Engineer: How does a nanobody grip a site where greasy helical side chains sit among charged ones, when covering the first risks stripping water from the second? The target is a DUF2247 family protein from Saprospiraceae.

Target sequence: MEAWEIDFEWLRIRHFLKDLMDQEKLPDLNNVLLLIGIRELGQAKEEWTKEEKRDLMNVAVCTLLEMEGYYQFHALDEEGWPHFEQLKPFDIKGVKDQEEWLKHKVIHYFKAKVFEDEVSVE

Starting nanobody: EVQLVESGGGLVQAGGSLRLSCAASGSTSNIGKMGWYRQAPGKQRVVVASITRSGKTNYSNSVKGRFTISRDNAKNTVYLQMNSLKPEDTAVYYCWLLSRFLFSYWGQGTQVTVSS

In silico complex, binder last:
């Protein structure tokens, strides 16, 4: 995927989420990752602690890496949070542009898990 | 935790009209986008129309100009007005809801049959 296509699809996702949440501002990457974490946790609440937000971000990143084959869902802990097993090594330092890489995987997540039903047009 | 109940399907002559309704109940404080999909016999389920909480609509090309989606946020209800119906519109129509946390909910479907 070319860099301009990533920028286009990324902006499309941000507008989709802004409209869905009825918000005035476009969400940034951290806001989007937090939402992915909440979706994968399957629990919704009004406010999250700083520690919980960090954990949700970790759930989101692990979910994105699972789609790439680096991690696999293992089990829920006693508090209902997902834990992942590493299947093969991943070195994020070897990724030239880590933010661009994350945006690309977020685009993949939305196309595969969120937009699947909305992409089909007669 | 959200339940969707569709109504308004049935049998109609080509050129006629039907109005579908879908009411959401349960945990409705997080409703975001609502819409309609349809599935014709032997085909995959495809989008017909969608509408955001603010009223922004999208339509598939096959229904533009003939179908109108609307919603009543106070009643948590989405409507599909279907005019100038054709036999190719024959399908099971499913209500769909996407929450603000990206949870997707589906109704059980309502049959629309358009006779020639």

Analyst: The structures and binding effects here are all computed, and none of these binders has been made or assayed. Numbering is sequential along each chain, with no antibody scheme. Mutations are always in the binder, and the parent sequence is the best design so far.

Engineer: Take W96L+L102I, in CDR3. W96 rests on target E118. L102 sits against target F16, L35, R39, F110 and V114, and its backbone hydrogen-bonds to R39.

Analyst: Predicted affinity falls, and the mutant has no reliable placement. Losing the indole or branching next to the backbone at 102 could each spoil the fit.

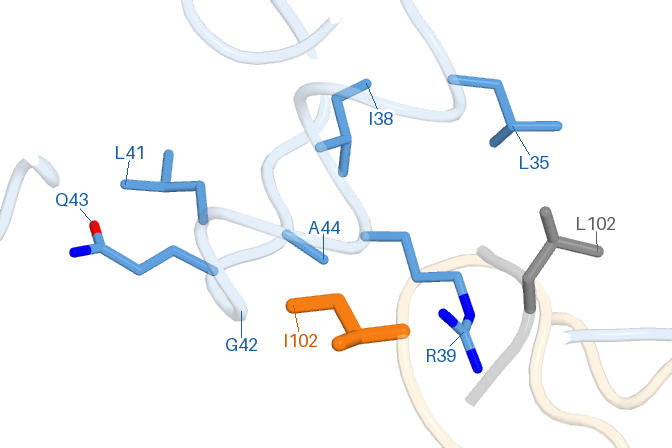
L102I laid onto the parent pose near target L35, I38 and R39, with the old side chain gray, the new one orange and target residues blue. Throughout, dashed lines are the polar contacts of just the one model drawn; a bond that most other predictions lack is treated as absent in the text.

Engineer: And G32I+L102I? G32, in CDR1, only grazes target L20.

Analyst: This is expected to reduce affinity too, with the binding mode uncertain. Both mutants share L102I, which makes it a suspect, but it never appears alone.

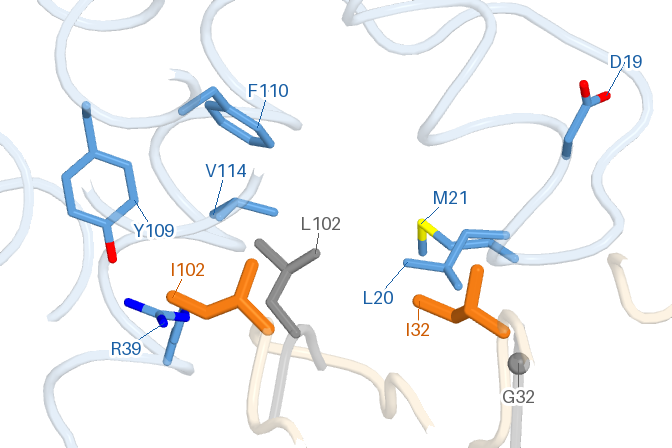
G32I+L102I laid onto the parent pose near target L20, R39 and F110.

Engineer: What about G32D+L98F+S99F? L98 leans on target F16 and L20, while G32 and S99 just brush L20.

Analyst: Predicted affinity falls, and no dependable contacts emerge. An added charge and two aromatic rings may overload the space around target L20.

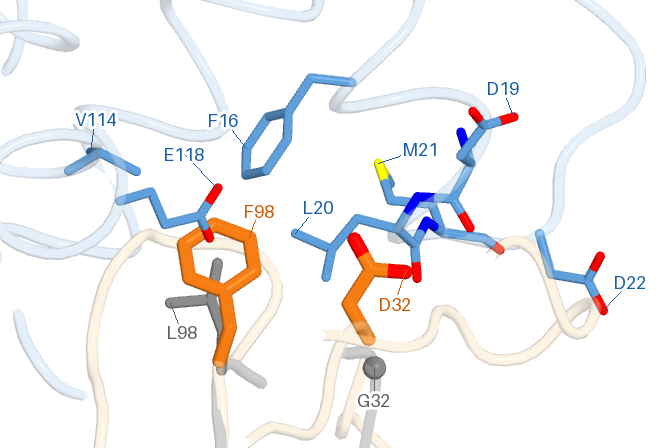
L98F and G32D laid onto the parent pose near target F16, D19 and L20.

Engineer: L102P alone, at the leucine lying against target R39 and its hydrophobic neighbours?

Analyst: Affinity is predicted to fall, and the geometry is unresolved. Proline shortens the side chain, removes the backbone NH and constrains the loop, any of which could matter here.

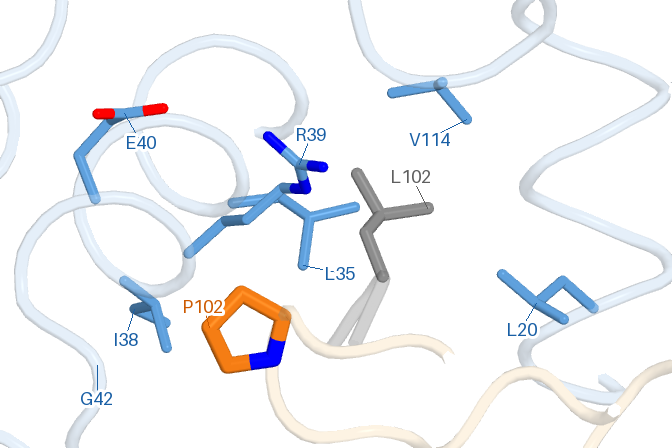
L102P laid onto the parent pose near target L35, R39 and V114.

Engineer: L98M+R100Y+L102Q changes both of those leucines, plus R100, which touches target M21.

Analyst: The combination is expected to reduce affinity and yields no trustworthy complex. A polar amide in the greasy surroundings of 102 is one plausible cost.

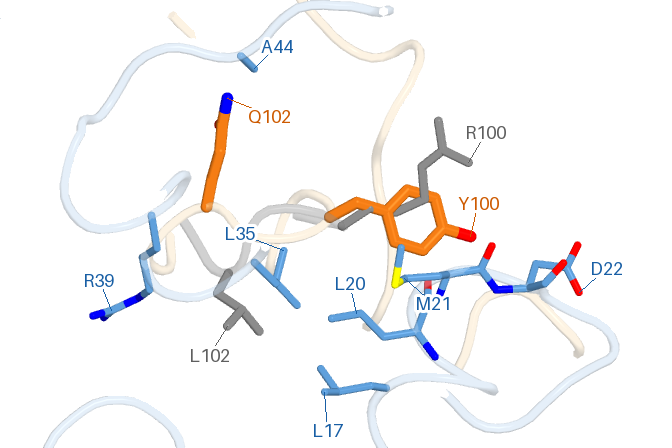
L102Q and R100Y laid onto the parent pose near target M21, L35 and R39.

Engineer: How does L98W+S99W+F103I fare? L98 and S99 face target L20, and F103 covers target R39 and G42.

Analyst: Predicted affinity drops, without a clear docking position. Adjacent tryptophans may be too bulky, and isoleucine lacks a flat face to offer the arginine.

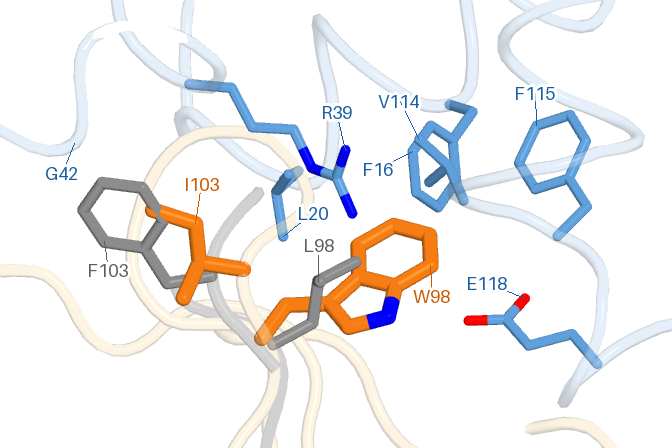
F103I and L98W laid onto the parent pose near target F16, L20 and R39.

Engineer: S99P by itself? That serine hardly reaches target L20.

Analyst: It is expected to reduce affinity, leaving the placement in doubt. With so little contact to lose, a change in loop shape seems likelier.

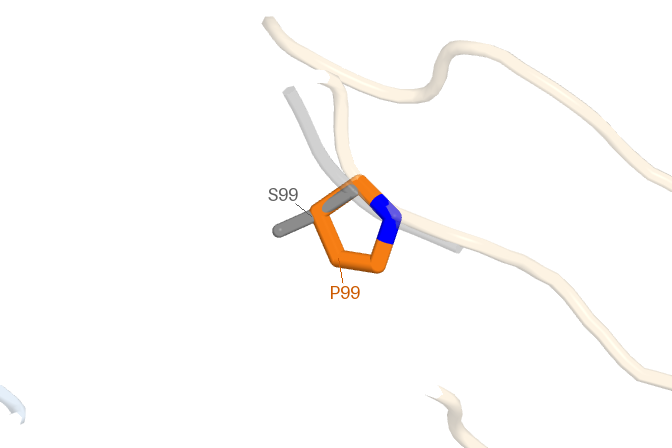
S99P laid onto the parent pose, with no target residue close enough to draw.

Engineer: And S99L, at the same lightly engaged position?

Analyst: Predicted affinity falls here as well, and the pose is unreliable. Contacts don't explain it, though a small polar residue may suit this turn.

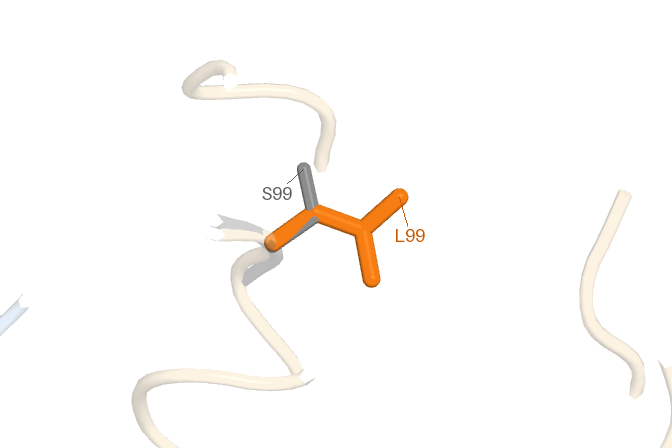
S99L, with no target residue close enough to draw.

Engineer: R53S+L102Q? R53, in CDR2, skims target D22, and L102 lies against target F110 and V114, among others.

Analyst: The pair is expected to reduce affinity, with no firm binding mode. Glutamine may again fit poorly, but losing a positive charge near the aspartate could contribute.

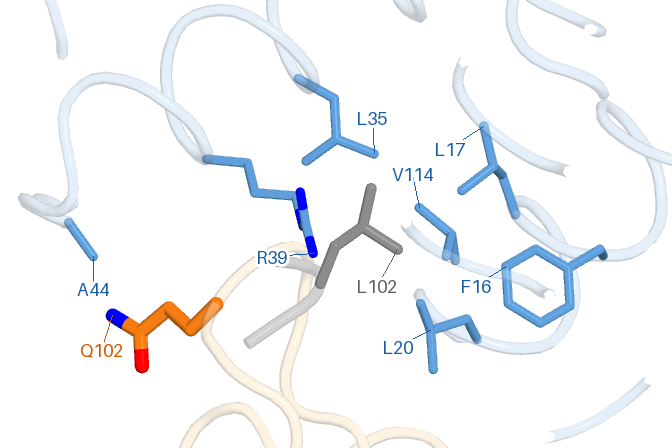
L102Q laid onto the parent pose near target F16, L35 and R39.

Engineer: Consider R53K+L98D+R100I. The old residues meet target D22, the F16 and L20 pair, and M21, respectively.

Analyst: Predicted affinity falls, and the arrangement is uncertain. Burying a carboxylate against hydrophobic side chains is probably costly, although the mutations can't be separated.

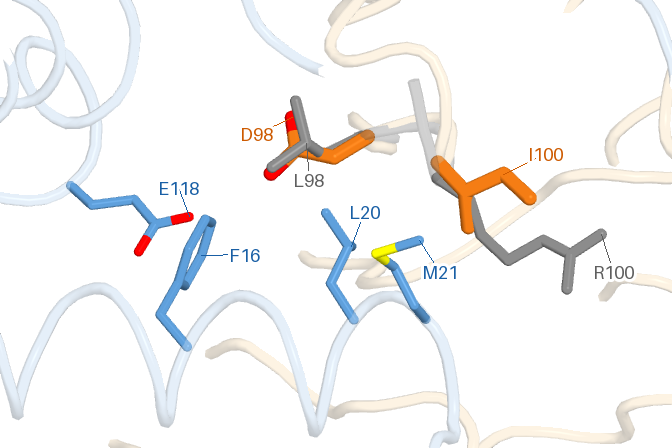
L98D and R100I laid onto the parent pose near target F16, L20 and M21.

Engineer: Does L102F suit the leucine's niche among target F16, L35 and F110?

Analyst: It is expected to reduce affinity, and no convincing pose results. Every mutant replacing L102 has lost ground, which suggests that shape matters here as well as hydrophobicity.

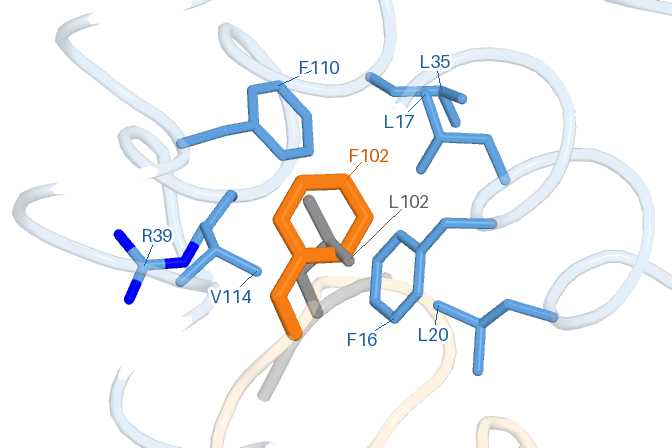
L102F near target F16, L35, R39 and F110.

Engineer: G32T+W96Y? The glycine is at the edge of target L20, and the tryptophan against target E118.

Analyst: Predicted affinity declines, with the contacts undetermined. Either glycine's backbone freedom or tryptophan's larger ring might be missed.

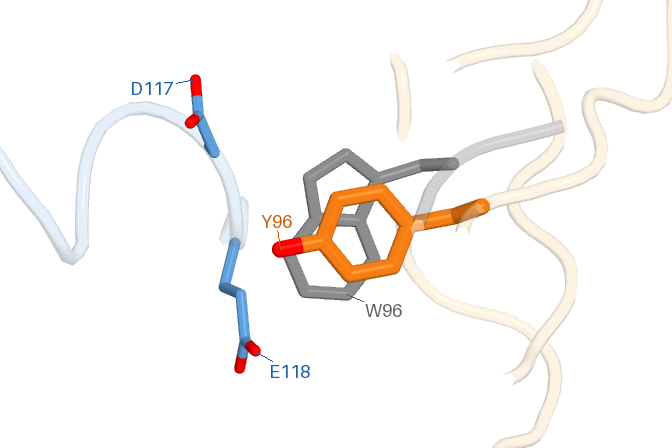
W96Y near target D117 and E118.

Engineer: What of F101D+F103R? F101 lies across target L35, I38 and A44, and F103 over target R39 and G42.

Analyst: Predicted affinity rises, and this becomes the parent sequence. D101 keeps only target I38, and R103 just grazes R39 and G42. Binder V46 gains target V121 and binder S104 hydrogen-bonds to target D117, while binder L102 leaves target F16. Shedding ring bulk may let the nanobody settle differently, but neither mutation earns the credit alone.

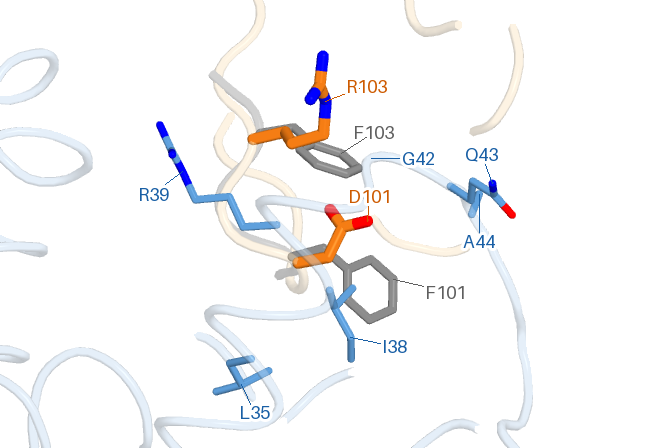
F101D+F103R near target L35, I38, R39 and G42.

Engineer: From there, L98Q+S104Q? L98 contacts target F16 and L20, and S104 has that bond to target D117.

Analyst: This is expected to reduce affinity. Q98 keeps the same partners, Q104 bonds to the backbone of target V114, and the nanobody shifts. Binder S54 and R100 gain hydrogen bonds to target D22 and the L20 backbone, respectively, but binder Y37 and V46 lose target D117 and V121. A polar amide against hydrophobic residues may outweigh the gains.

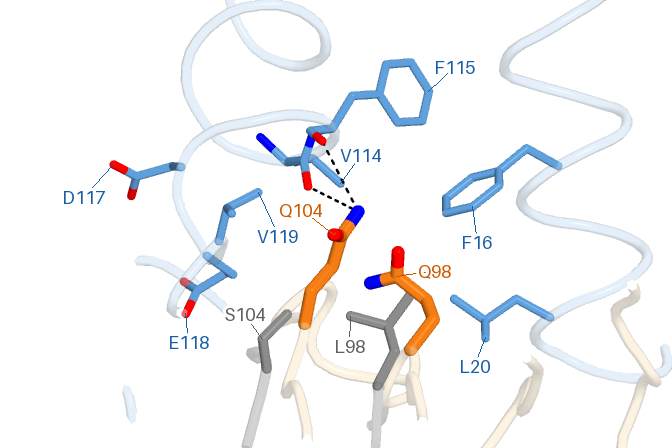
L98Q+S104Q near target F16, L20, V114 and D117.

Engineer: How about R53K+L98I+R103F? R53 now has no steady partner, L98 touches target F16 and L20, and R103 brushes target R39 and G42.

Analyst: The trio is expected to enhance affinity and is carried forward. K53 grazes target D22, I98 keeps only F16, and the restored F103 rests on R39. Binder S54 and R100 gain those same hydrogen bonds, and R100 adds a salt bridge to target D22, while Y37 and V46 again lose their grip on target D117 and V121. The exchange may pay here because of that bridge, or because 98 stays hydrophobic.

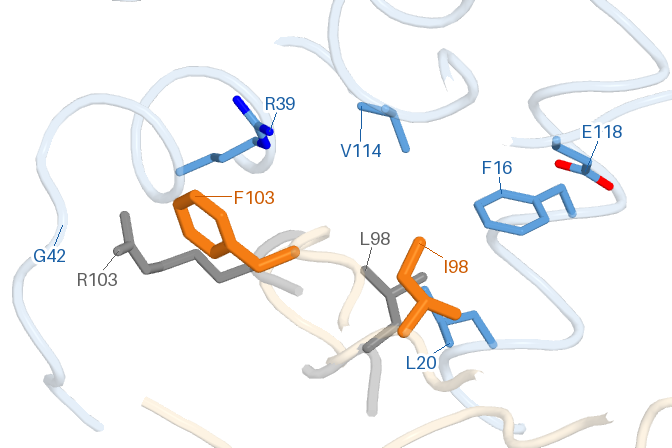
L98I and R103F near target F16, L20 and R39.

Engineer: K33I? That CDR1 lysine began with a salt bridge to target E118, but in this parent it only skims target L20.

Analyst: Predicted affinity rises, giving a new parent sequence. I33 nestles against target F16, D19 and L20. The likely gain comes from replacing an unpaired charge with a compact hydrophobe that covers the helix face.

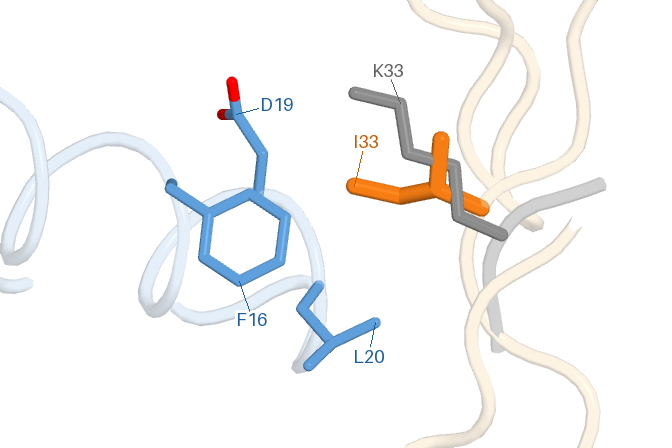
K33I near target F16, D19 and L20.

Engineer: S54H+I98L+D101L? S54 bonds to target D22 through backbone and side chain, I98 touches target F16, and D101 is now just within reach of target R39.

Analyst: Predicted affinity falls sharply, and the model finds no secure placement. Histidine may disrupt the hydrogen bonding to target D22, though the other mutations could be responsible.

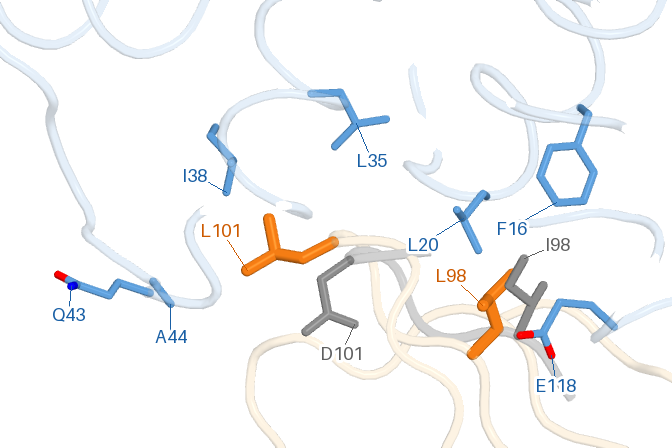
I98L and D101L near target F16, L20, L35 and I38.

Engineer: Then I98L alone, at the isoleucine on target F16?

Analyst: It is expected to reduce affinity greatly. L98 reaches both F16 and L20, and binder V47 and L102 pick up target V119 and L35. But binder I33 and T52 lose target D19, and S54 loses its backbone bond to target D22. In this parent, isoleucine's shape apparently lets CDR1 and CDR2 sit closer.

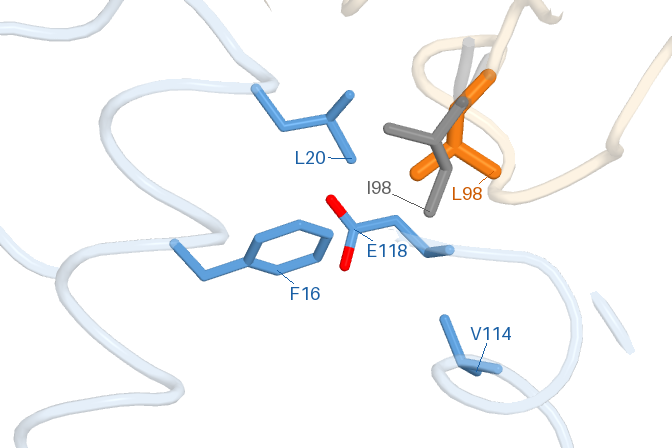
I98L near target F16, L20, V114 and E118.

Engineer: And D101W, where the aspartate only brushes target R39?

Analyst: Predicted affinity falls steeply. W101 spreads over target L35, I38 and A44, as the original phenylalanine did, and binder I98, L102 and F103 gain contacts too. Yet the nanobody moves, I33 loses target D19, and S54 loses its bonds to target D22. Bulk here seems to pull the binder off that polar anchor.

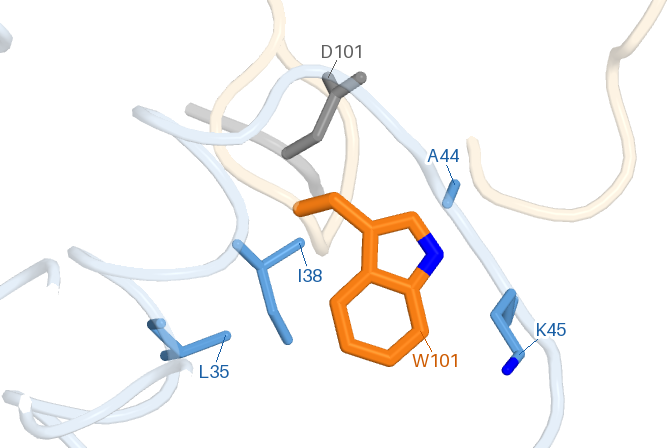
D101W near target L35, I38 and A44.

Engineer: Which design comes out best?

Analyst: The one carrying K33I+R53K+L98I+F101D relative to the start. Its predicted affinity is far higher, and its interface is modelled with confidence.

Final sequence: EVQLVESGGGLVQAGGSLRLSCAASGSTSNIGIMGWYRQAPGKQRVVVASITKSGKTNYSNSVKGRFTISRDNAKNTVYLQMNSLKPEDTAVYYCWLISRDLFSYWGQGTQVTVSS

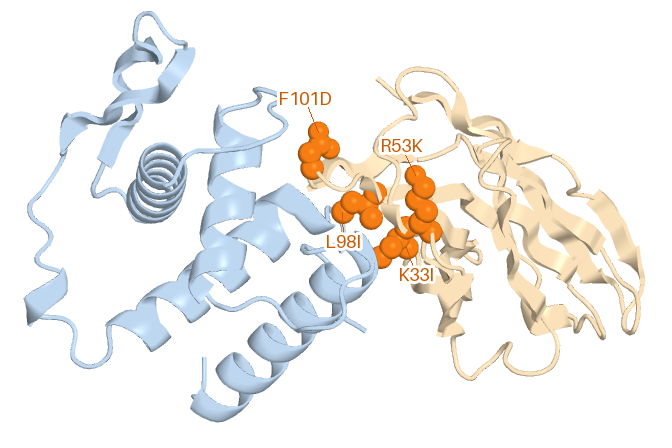
The whole final complex, with the target pale blue, the binder pale orange and side chains that differ from the start as orange spheres.

Engineer: So what does this target want from a binder?

Analyst: The predictions favor compact hydrophobes bordered by polar anchors. On the binder, that means isoleucines at 33 and 98 against target F16, leucine at 102 against target R39, F110 and V114, and probably phenylalanine at 103 over R39. The target's acids take complementary partners: D19 pairs with binder K56, and D22 with binder S54 and R100. At the margin, binder V46 meets target E122, and binder W106 hydrogen-bonds to target E116.

The predictions also favor a small aspartate over tryptophan at binder 101, and keeping serine at 99. They argue against replacing L102, leaving an unpaired charge at 33, or adding hydrophobic contact at the expense of the hold on target D19 and D22.